# A nanobody against YbeY, replacement by replacement

Let us begin with a phenylalanine. It sat on a helix of our target, the endoribonuclease YbeY from Pseudomonadota, beside a glycine and across from a second phenylalanine on a strand.

Here is the target: MATLEVVVQYALPRRGLPSAATLHRAARAAWRGTGRADVALRVVDADEGLELNRGFRGRDYATNVLSFPAPDLPPMAAGEPRYLGDIVLCAPVLAREAAEQGKSLRAHYSHMVVHGLLHLQGMDHQESGEAEAMEAVERSILAGLGYPDPYQTGSPARDPSAPATGTVPNA

And here is the starting nanobody: QVQLAESGGGLVQPGGSLRLSCSASGGISYIAFAGWYRQAPGKQRELVASIAYDEDGTTNYADSVKGRFTISRDNVEKRVYLEMNNLKPEDTAVYYCNAFVRITLYWGQGTQVTVSS

Predicted complex (target, then binder):
Amino acid sequence: MATLEVVVQYALPRRGLPSAATLHRAARAAWRGTGRADVALRVVDADEGLELNRGFRGRDYATNVLSFPAPDLPPMAAGEPRYLGDIVLCAPVLAREAAEQGKSLRAHYSHMVVHGLLHLQGMDHQESGEAEAMEAVERSILAGLGYPDPYQTGSPARDPSAPATGTVPNA
Amino acid sequence: QVQLAESGGGLVQPGGSLRLSCSASGGISYIAFAGWYRQAPGKQRELVASIAYDEDGTTNYADSVKGRFTISRDNVEKRVYLEMNNLKPEDTAVYYCNAFVRITLYWGQGTQVTVSS
């Protein structure tokens, strides 16, 4: 049975933030594997976001989302889920971005969770090596959840950007 | 329950070398990244080096240590190392290791490195 077990941790007060159920739905919608797997999601403040981005990427700023893929380890005990890794969401950065981009907070967080889940699964990156293919998958998943296209169509000549992980610059 | 323990600190003359080791215990299945930080008296703690668990083992270094320090890891023994060469008095600090394990950042208690003539 293909299932994704999602743990959500809030490292700051939850008032005004998307619910754990919202994040669970986004993560499960982005799960494309077989068998049992688990993932951990953590919502952090700017100080922790900075510390993690510095430690992981050597960058002295908090970024919107960080994805930490778990390695392909030897088989776990029978019946245990395969650990995909961690996704860390920086609440103040996501709030600012949602406001600047005219997105609801729920839509913006859900996009980040979907993006992070696709990164943790690795296989979407390896196909073609094109950002457009990954964006198409993200749009499809988010549409199924009832969210608008997170990537603008018909925008003025400006490089549309997905919210960045540690591998993509975020201004 | 994850515990980190540093070793290898000490007193060394300018131009000398030390190798710090950080051991991780407590039923760890996986480390996402680990790093070394330092704090000199009267200063804020700063990143010295970090190593990510990605396909290539991506490393990052503070500008002040590039070319002199090397971070490495041993995934079998769950150890992280900092090889410090050409040490200078300004490298004097308490050195801390950290590791990000299943959404939690753990810190060691620190080891003193003193570089003086």
């Amino acid at each position: 049975m293909a299932t994704l077990e999602v743990v959500v941790q809030y490292a700051l007060p939850r008032r005004g933030l998307p619910s754990a159920a919202t994040l669970h739905r986004a993560a499960r919608a982005a799960w494309r594997g077989t068998g049992r797997a688990d993932v951990a999601l953590r919502v952090v403040d700017a100080d922790e976001g900075l510390e993690l981005n510095r430690g992981f990427r050597g960058r002295d700023y908090a970024t919107n989302v960080l994805s930490f893929p778990a390695p392909d380890l030897p088989p776990m005990a029978a019946g245990e889920p395969r650990y995909l890794g961690d996704i860390v969401l920086c609440a103040p950065v996501l709030a600012r971005e949602a406001a600047e981009q005219g997105k609801s907070l729920r839509a913006h967080y859900s996009h980040m969770v979907v993006h992070g889940l696709l990164h943790l699964q690795g296989m979407d990156h390896q196909e073609s090596g094109e950002a457009e293919a990954m964006e198409a998958v993200e749009r499809s998943i988010l549409a199924g959840l009832g969210y608008p296209d997170p990537y603008q169509t018909g925008s003025p000549a400006r490089d549309p950007s997905a919210p960045a992980t540690g591998t993509v610059p975020n201004a | 329950q994850v515990q980190l323990a540093e070793s290898g600190g000490g007193l060394v003359q300018p131009g000398g070398s030390l190798r710090l080791s950080c051991s991780a215990s407590g039923g760890i299945s996986y480390i996402a990244f680990a790093g070394w930080y330092r704090q000199a008296p009267g200063k804020q703690r700063e990143l010295v080096a970090s190593i990510a668990y990605d396909e290539d083992g991506t490393t990052n270094y503070a500008d002040s240590v590039k070319g002199r320090f090397t971070i490495s890891r041993d995934n079998v023994e769950k150890r992280v190392y900092l090889e410090m060469n050409n040490l200078k008095p300004e490298d004097t600090a308490v050195y801390y290791c950290n590791a990000f394990v299943r959404i939690t950042l753990y810190w060691g208690q620190g080891t003193q490195v003193t570089v003086s003539s």

Numbering runs sequentially along each chain rather than by an antibody scheme. Every structure and verdict you will meet was computed, with no affinity measured.

That helical residue was Phe56, and the binder's Phe33 nestled against it and the target's Leu52, Gly55 and Phe68. CDR1 also reached a proline-rich loop, while CDR3 lay against the strands. Each variant was compared with the template, meaning the best design so far. Replacements always refer to the binder.

## Y30G

We first examined Y30G, and predicted binding was essentially unaffected. In CDR1, Tyr30 had covered the target's Pro69 to Pro71 and Tyr83, hydrogen-bonding to the Pro69 backbone. Glycine merely grazed Leu73 and Tyr83, and the binder's Arg102 lost its salt bridge to target Asp38. Apparently those contacts were dispensable here. The template stayed.

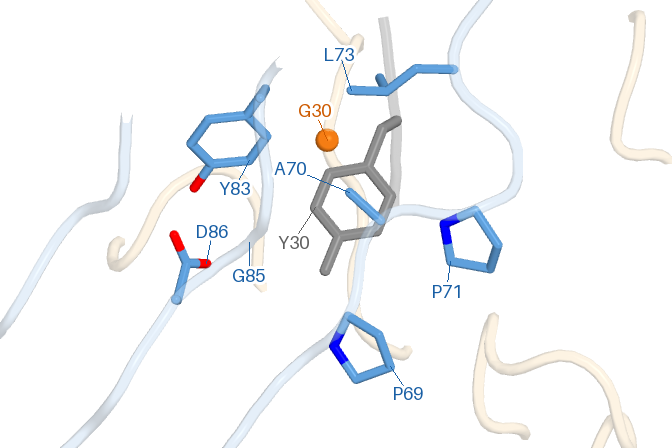
Y30G near Pro69, Pro71 and Tyr83, with the old side chain gray, the new one orange and target residues blue. The close-ups each come from a single predicted structure, whose polar contacts are dashed; the text follows the consensus of the predictions, so the two can differ.

## A52R

After A52R, modelled binding improved. Both alanine and arginine at this CDR2 position rested against target Phe56. Arginine can lay its long chain and charged tip across an aromatic ring, which may have helped, although no new partner appeared. This became the template.

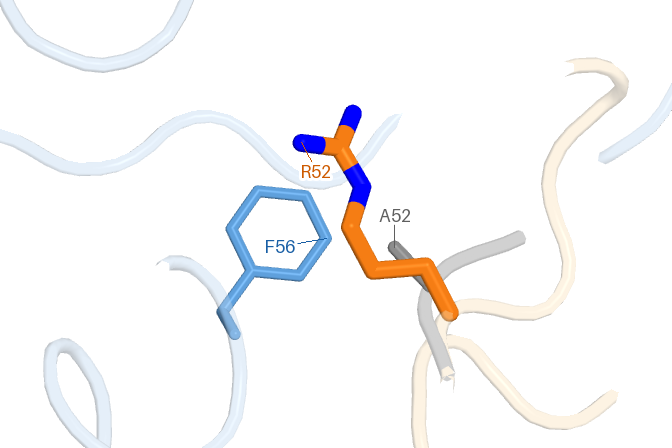
A52R beside target Phe56.

## Y30I+R52L

The Y30I+R52L change seemed to hurt predicted binding badly. Ile30 kept the target's Ala70 and Pro71 and added Tyr83, while Leu52 still met Phe56. Target Glu51 traded contact with the binder's Trp107 for a salt bridge with its Arg45. These contacts hardly explained the drop, and both replacements were discarded.

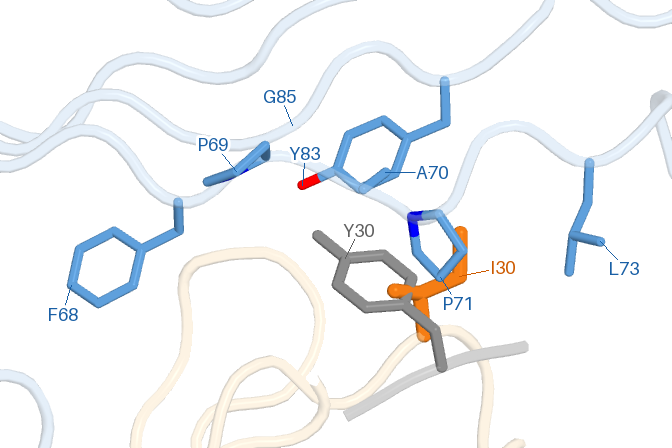
Y30I near target Ala70, Pro71 and Tyr83.

## F100M

After F100M, the binder was predicted to hold on more loosely than the template. In CDR3, Phe100 had touched the target's Leu52, Phe68 and Asp86. Methionine lost Asp86, and the binder's Trp107 left Glu51. A rigid ring probably filled this spot better than a flexible chain, so phenylalanine stayed.

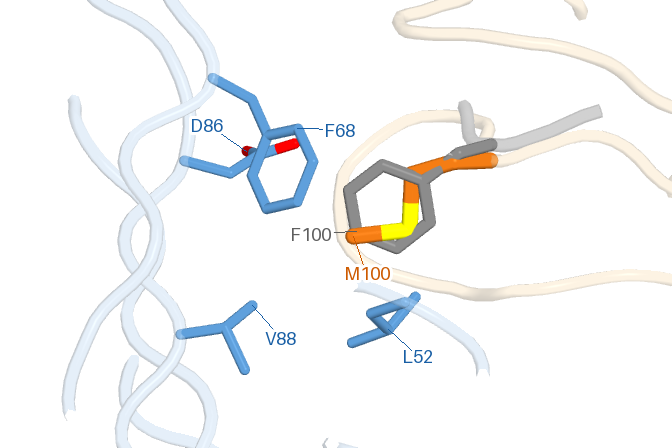
F100M among target Leu52, Phe68 and Asp86.

## L105I

Grafting L105I onto the template loosened its computed grip. Leu105, in CDR3, had leaned on target Leu52, and isoleucine touched Glu51 as well. So notice that more contact was no benefit. Perhaps branching near the backbone fitted this helix less well. Leucine stayed.

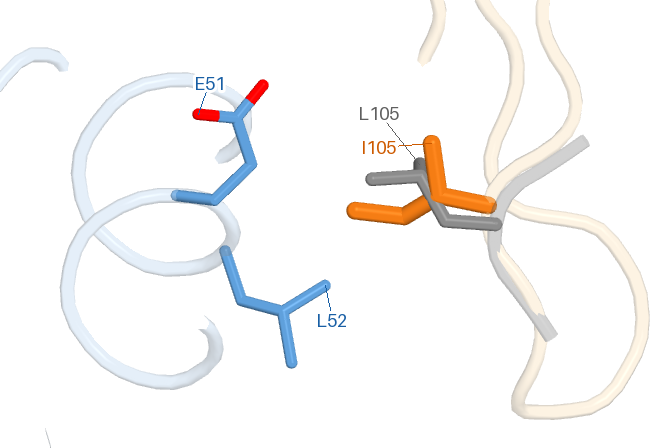
L105I beside target Glu51 and Leu52.

## F33L+S50Q

F33L+S50Q sharply decreased predicted affinity. Phe33 had occupied the hydrophobic patch, and Ser50, in CDR2, had hydrogen-bonded to the backbone of target Gly55. Now the binder docked differently, with Leu33 at target Asp38 and Gln50 brushing Pro81. Either the lost ring or crowding at the glycine could have been responsible. Neither replacement was kept.

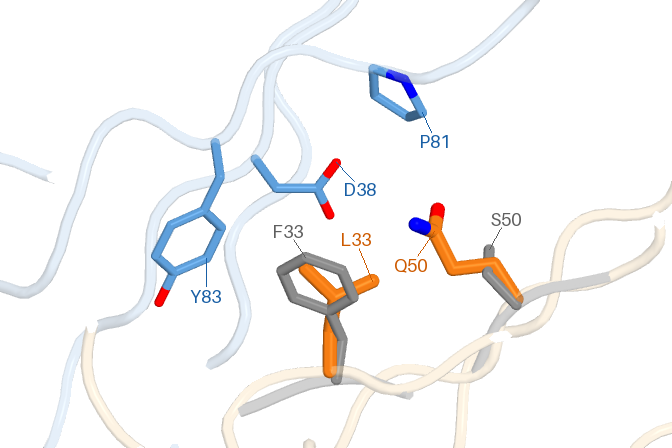
F33L+S50Q near target Asp38, Pro81 and Tyr83, with the old binder superimposed on the new pose.

## Y30H+L105F

Next we examined Y30H+L105F, which diminished predicted binding. His30 kept target Ala70 but exchanged Pro71 for Tyr83. Phe105, like isoleucine before it, added Glu51 to Leu52. That suggested a preference for leucine at 105, though histidine could have shared the blame. The template stood.

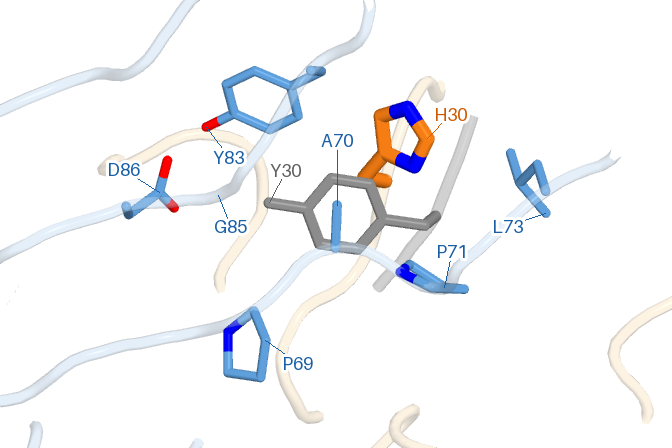
Y30H near target Ala70, Pro71 and Tyr83.

## S29R+I103L

With S29R+I103L, modelled binding improved. Ser29, in CDR1, had lacked a steady partner, whereas arginine reached target Met76. In CDR3, Leu103 preserved isoleucine's packing on the target's Ala40, Arg42 and Asp86 and its backbone hydrogen bond to Asp86, and added Gln9 and Leu41. Either extension might have helped, and both entered the template.

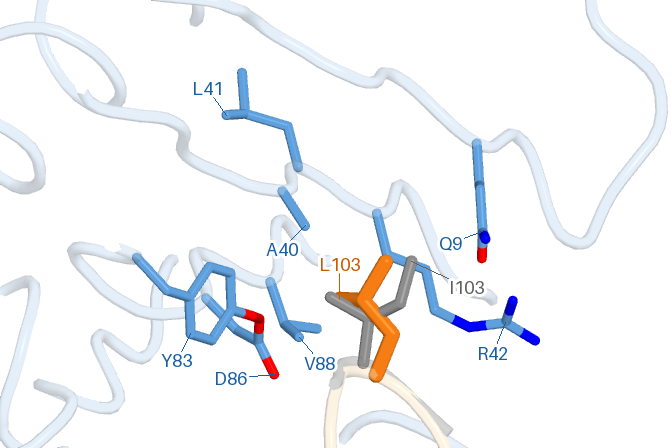
I103L among target Gln9, Ala40, Leu41, Arg42 and Asp86.

## Y30N+A32G

Y30N+A32G seemed to hurt in the predictions. Asn30 touched the target's Pro71 and Tyr83 but lost Ala70 and Pro69, including tyrosine's hydrogen bond. Ala32, also in CDR1, had sat against target Phe68, while glycine only skimmed Phe56. Losing that methyl group may have left a gap, but it was not tested alone. Both were dropped.

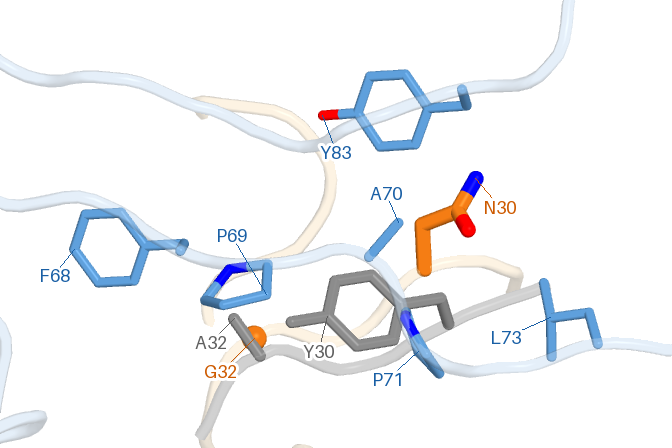
Y30N+A32G near target Phe68, Pro69, Pro71 and Tyr83.

## Y30G+R52N

After Y30G+R52N, the binder was expected to hold on more loosely. Gly30 again gave up the target's Pro69 to Pro71. Asn52 kept contact with Phe56, hydrogen-bonded to its backbone and removed a positive charge near target Arg57, all apparently favorable. Since Y30G had been neutral on an earlier template, suspicion fell on losing arginine, without proof. The template remained.

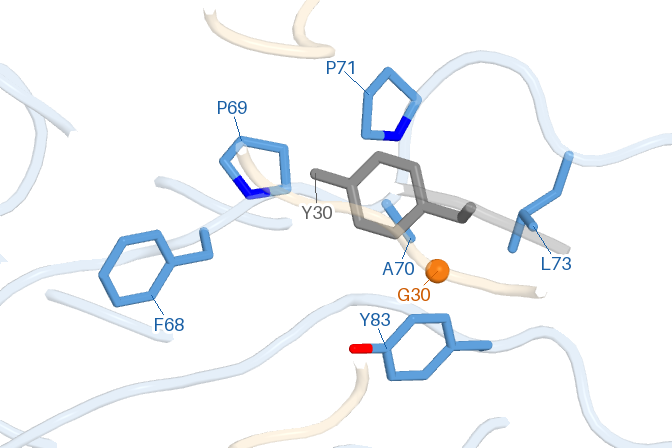
Y30G near target Pro69, Pro71, Leu73 and Tyr83.

## I31V+E55S

Grafting I31V+E55S onto the template improved its predicted grip. Neither position had steadily touched the target. Afterwards Val31, in CDR1, just grazed Pro71, and Ser55, in CDR2, still had no partner. But look at their neighbors. The binder's Arg29 gained Leu73 and a hydrogen bond to the Pro74 backbone, and its Asp54 reached Pro69, while Tyr30 left Ala70 and Pro71. The benefit was plausibly indirect, through resettled loops. Both were carried forward.

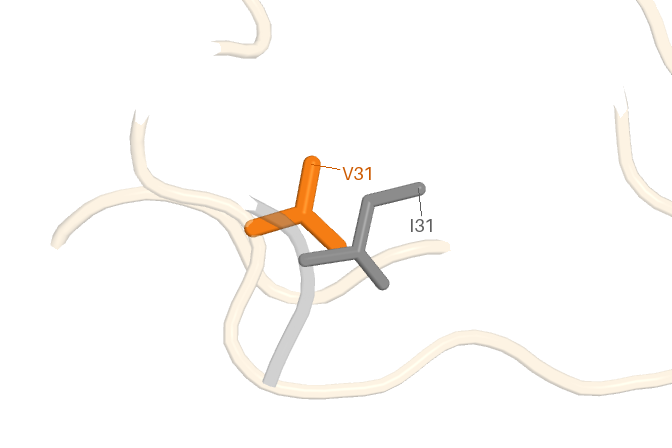
I31V, with no target residue close enough to be drawn.

## S50D+D54S

S50D+D54S greatly decreased computed affinity. Ser50 had bonded to the backbone of target Gly55, and Asp54 had touched Pro69. The variant could not be placed reliably, so there were no new contacts to read. Aspartate normally cannot donate a hydrogen bond as serine does, a possible cause, but both positions had changed. We kept the template.

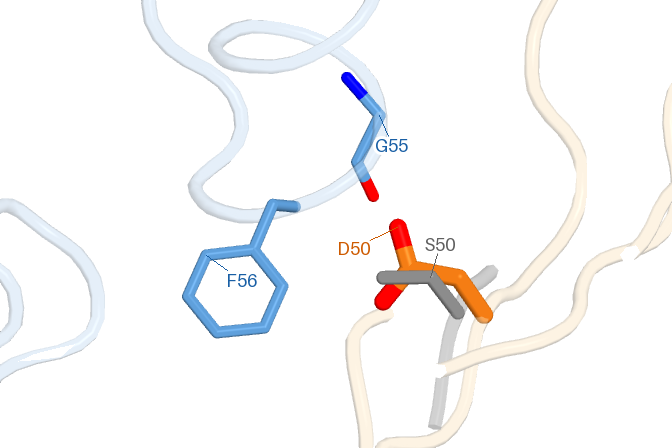
S50D near target Gly55 and Phe56.

## L103G

Then we examined L103G, and predicted binding was diminished. Glycine made backbone hydrogen bonds to the target's Arg42 and Asp86, but all of leucine's packing on the strands vanished. The binder's Arg29 also lost its bond to Pro74. Extra contacts from Tyr30 and Phe100 apparently could not replace that hydrophobic side chain. Leucine stayed.

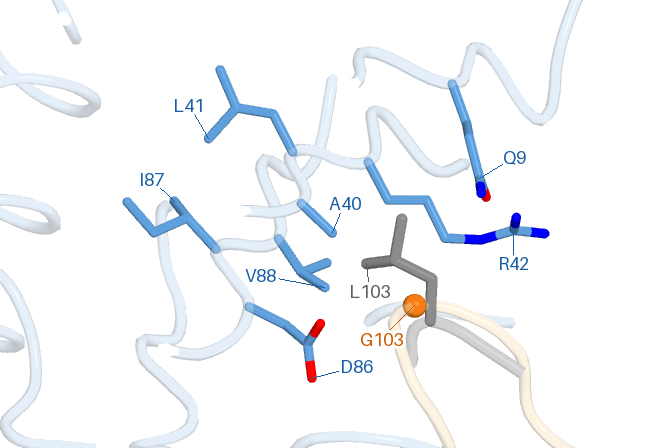
L103G among target Gln9, Ala40, Arg42 and Asp86.

## A34S+L103G

After A34S+L103G, modelled binding deteriorated steeply. Gly103 again offered only backbone bonds, and the binder's Arg45 gained a salt bridge to target Glu51. Neither alanine nor serine at CDR1 position 34 steadily touched the target. The fall exceeded that of L103G alone, so serine may have disturbed the nanobody internally. Neither was retained.

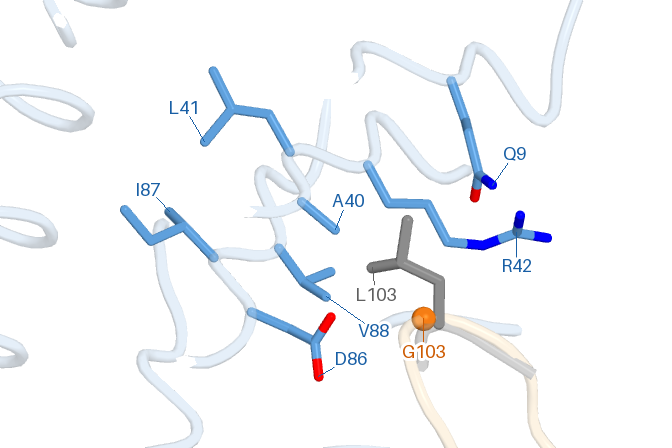
L103G near target Leu41, Arg42 and Asp86.

## V31M+L103W

V31M+L103W seemed to hurt predicted binding severely. Met31 lost valine's faint touch on target Pro71. Trp103 kept the backbone bond to Asp86 and reached Val7, but lost Leu41, and the binder's Asp54 left Pro69. Tryptophan may have been too bulky for these strands, although methionine could have contributed. The template stood.

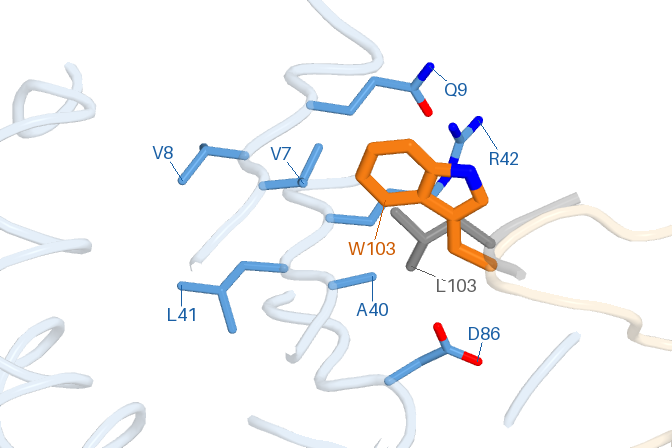
L103W among target Val7, Gln9, Ala40, Arg42 and Asp86.

## A32W+R52M

After A32W+R52M, the binder was predicted to hold on far more loosely. Trp32 kept target Phe68 and spread onto Pro69, which the binder's Asp54 vacated. Met52 still lay against Phe56. Crowding at 32 or the loss of arginine could each have mattered, and both replacements were set aside.

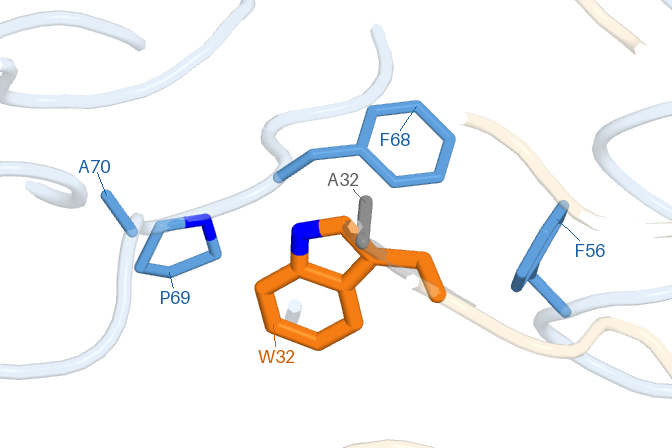
A32W near target Phe56, Phe68 and Pro69.

## What this target wants

The best design carried S29R+I31V+A52R+E55S+I103L. It was predicted to bind far better than the start, with a confidently modelled interface.

Here is its sequence: QVQLAESGGGLVQPGGSLRLSCSASGGIRYVAFAGWYRQAPGKQRELVASIRYDSDGTTNYADSVKGRFTISRDNVEKRVYLEMNNLKPEDTAVYYCNAFVRLTLYWGQGTQVTVSS

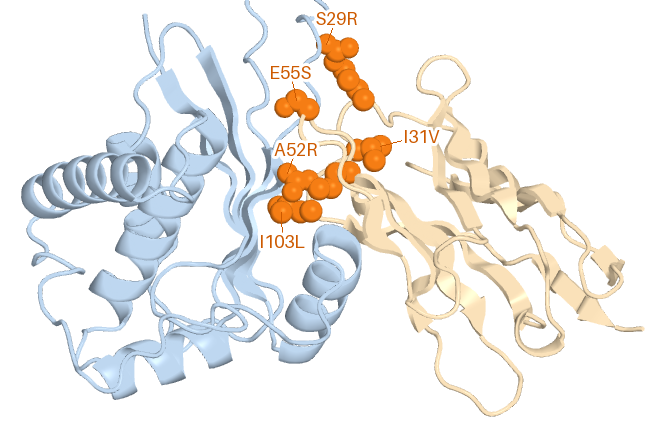
The final complex, with the target pale blue, the binder pale orange and side chains differing from the start as orange spheres.

So what did the predictions favor? Against the target's patch of Leu52, Phe56 and Phe68, they favored aromatic rings at binder positions 33 and 100, flanked by small Ala32, Leu105 and Arg52. Small, hydrogen-bond-donating Ser50 suited the backbone of target Gly55. On the strands, they favored a medium hydrophobic side chain at 103, with its backbone bonded to Asp86. At the rim, binder Arg29 reached the proline-rich loop and Arg102 paired with target Asp38.

They disfavored methionine at 100, isoleucine at 105 and glycine at 103. With less certainty, since these came in pairs, avoid tryptophan at 32 or 103, serine at 34, and replacing Phe33, Ser50 or Arg52.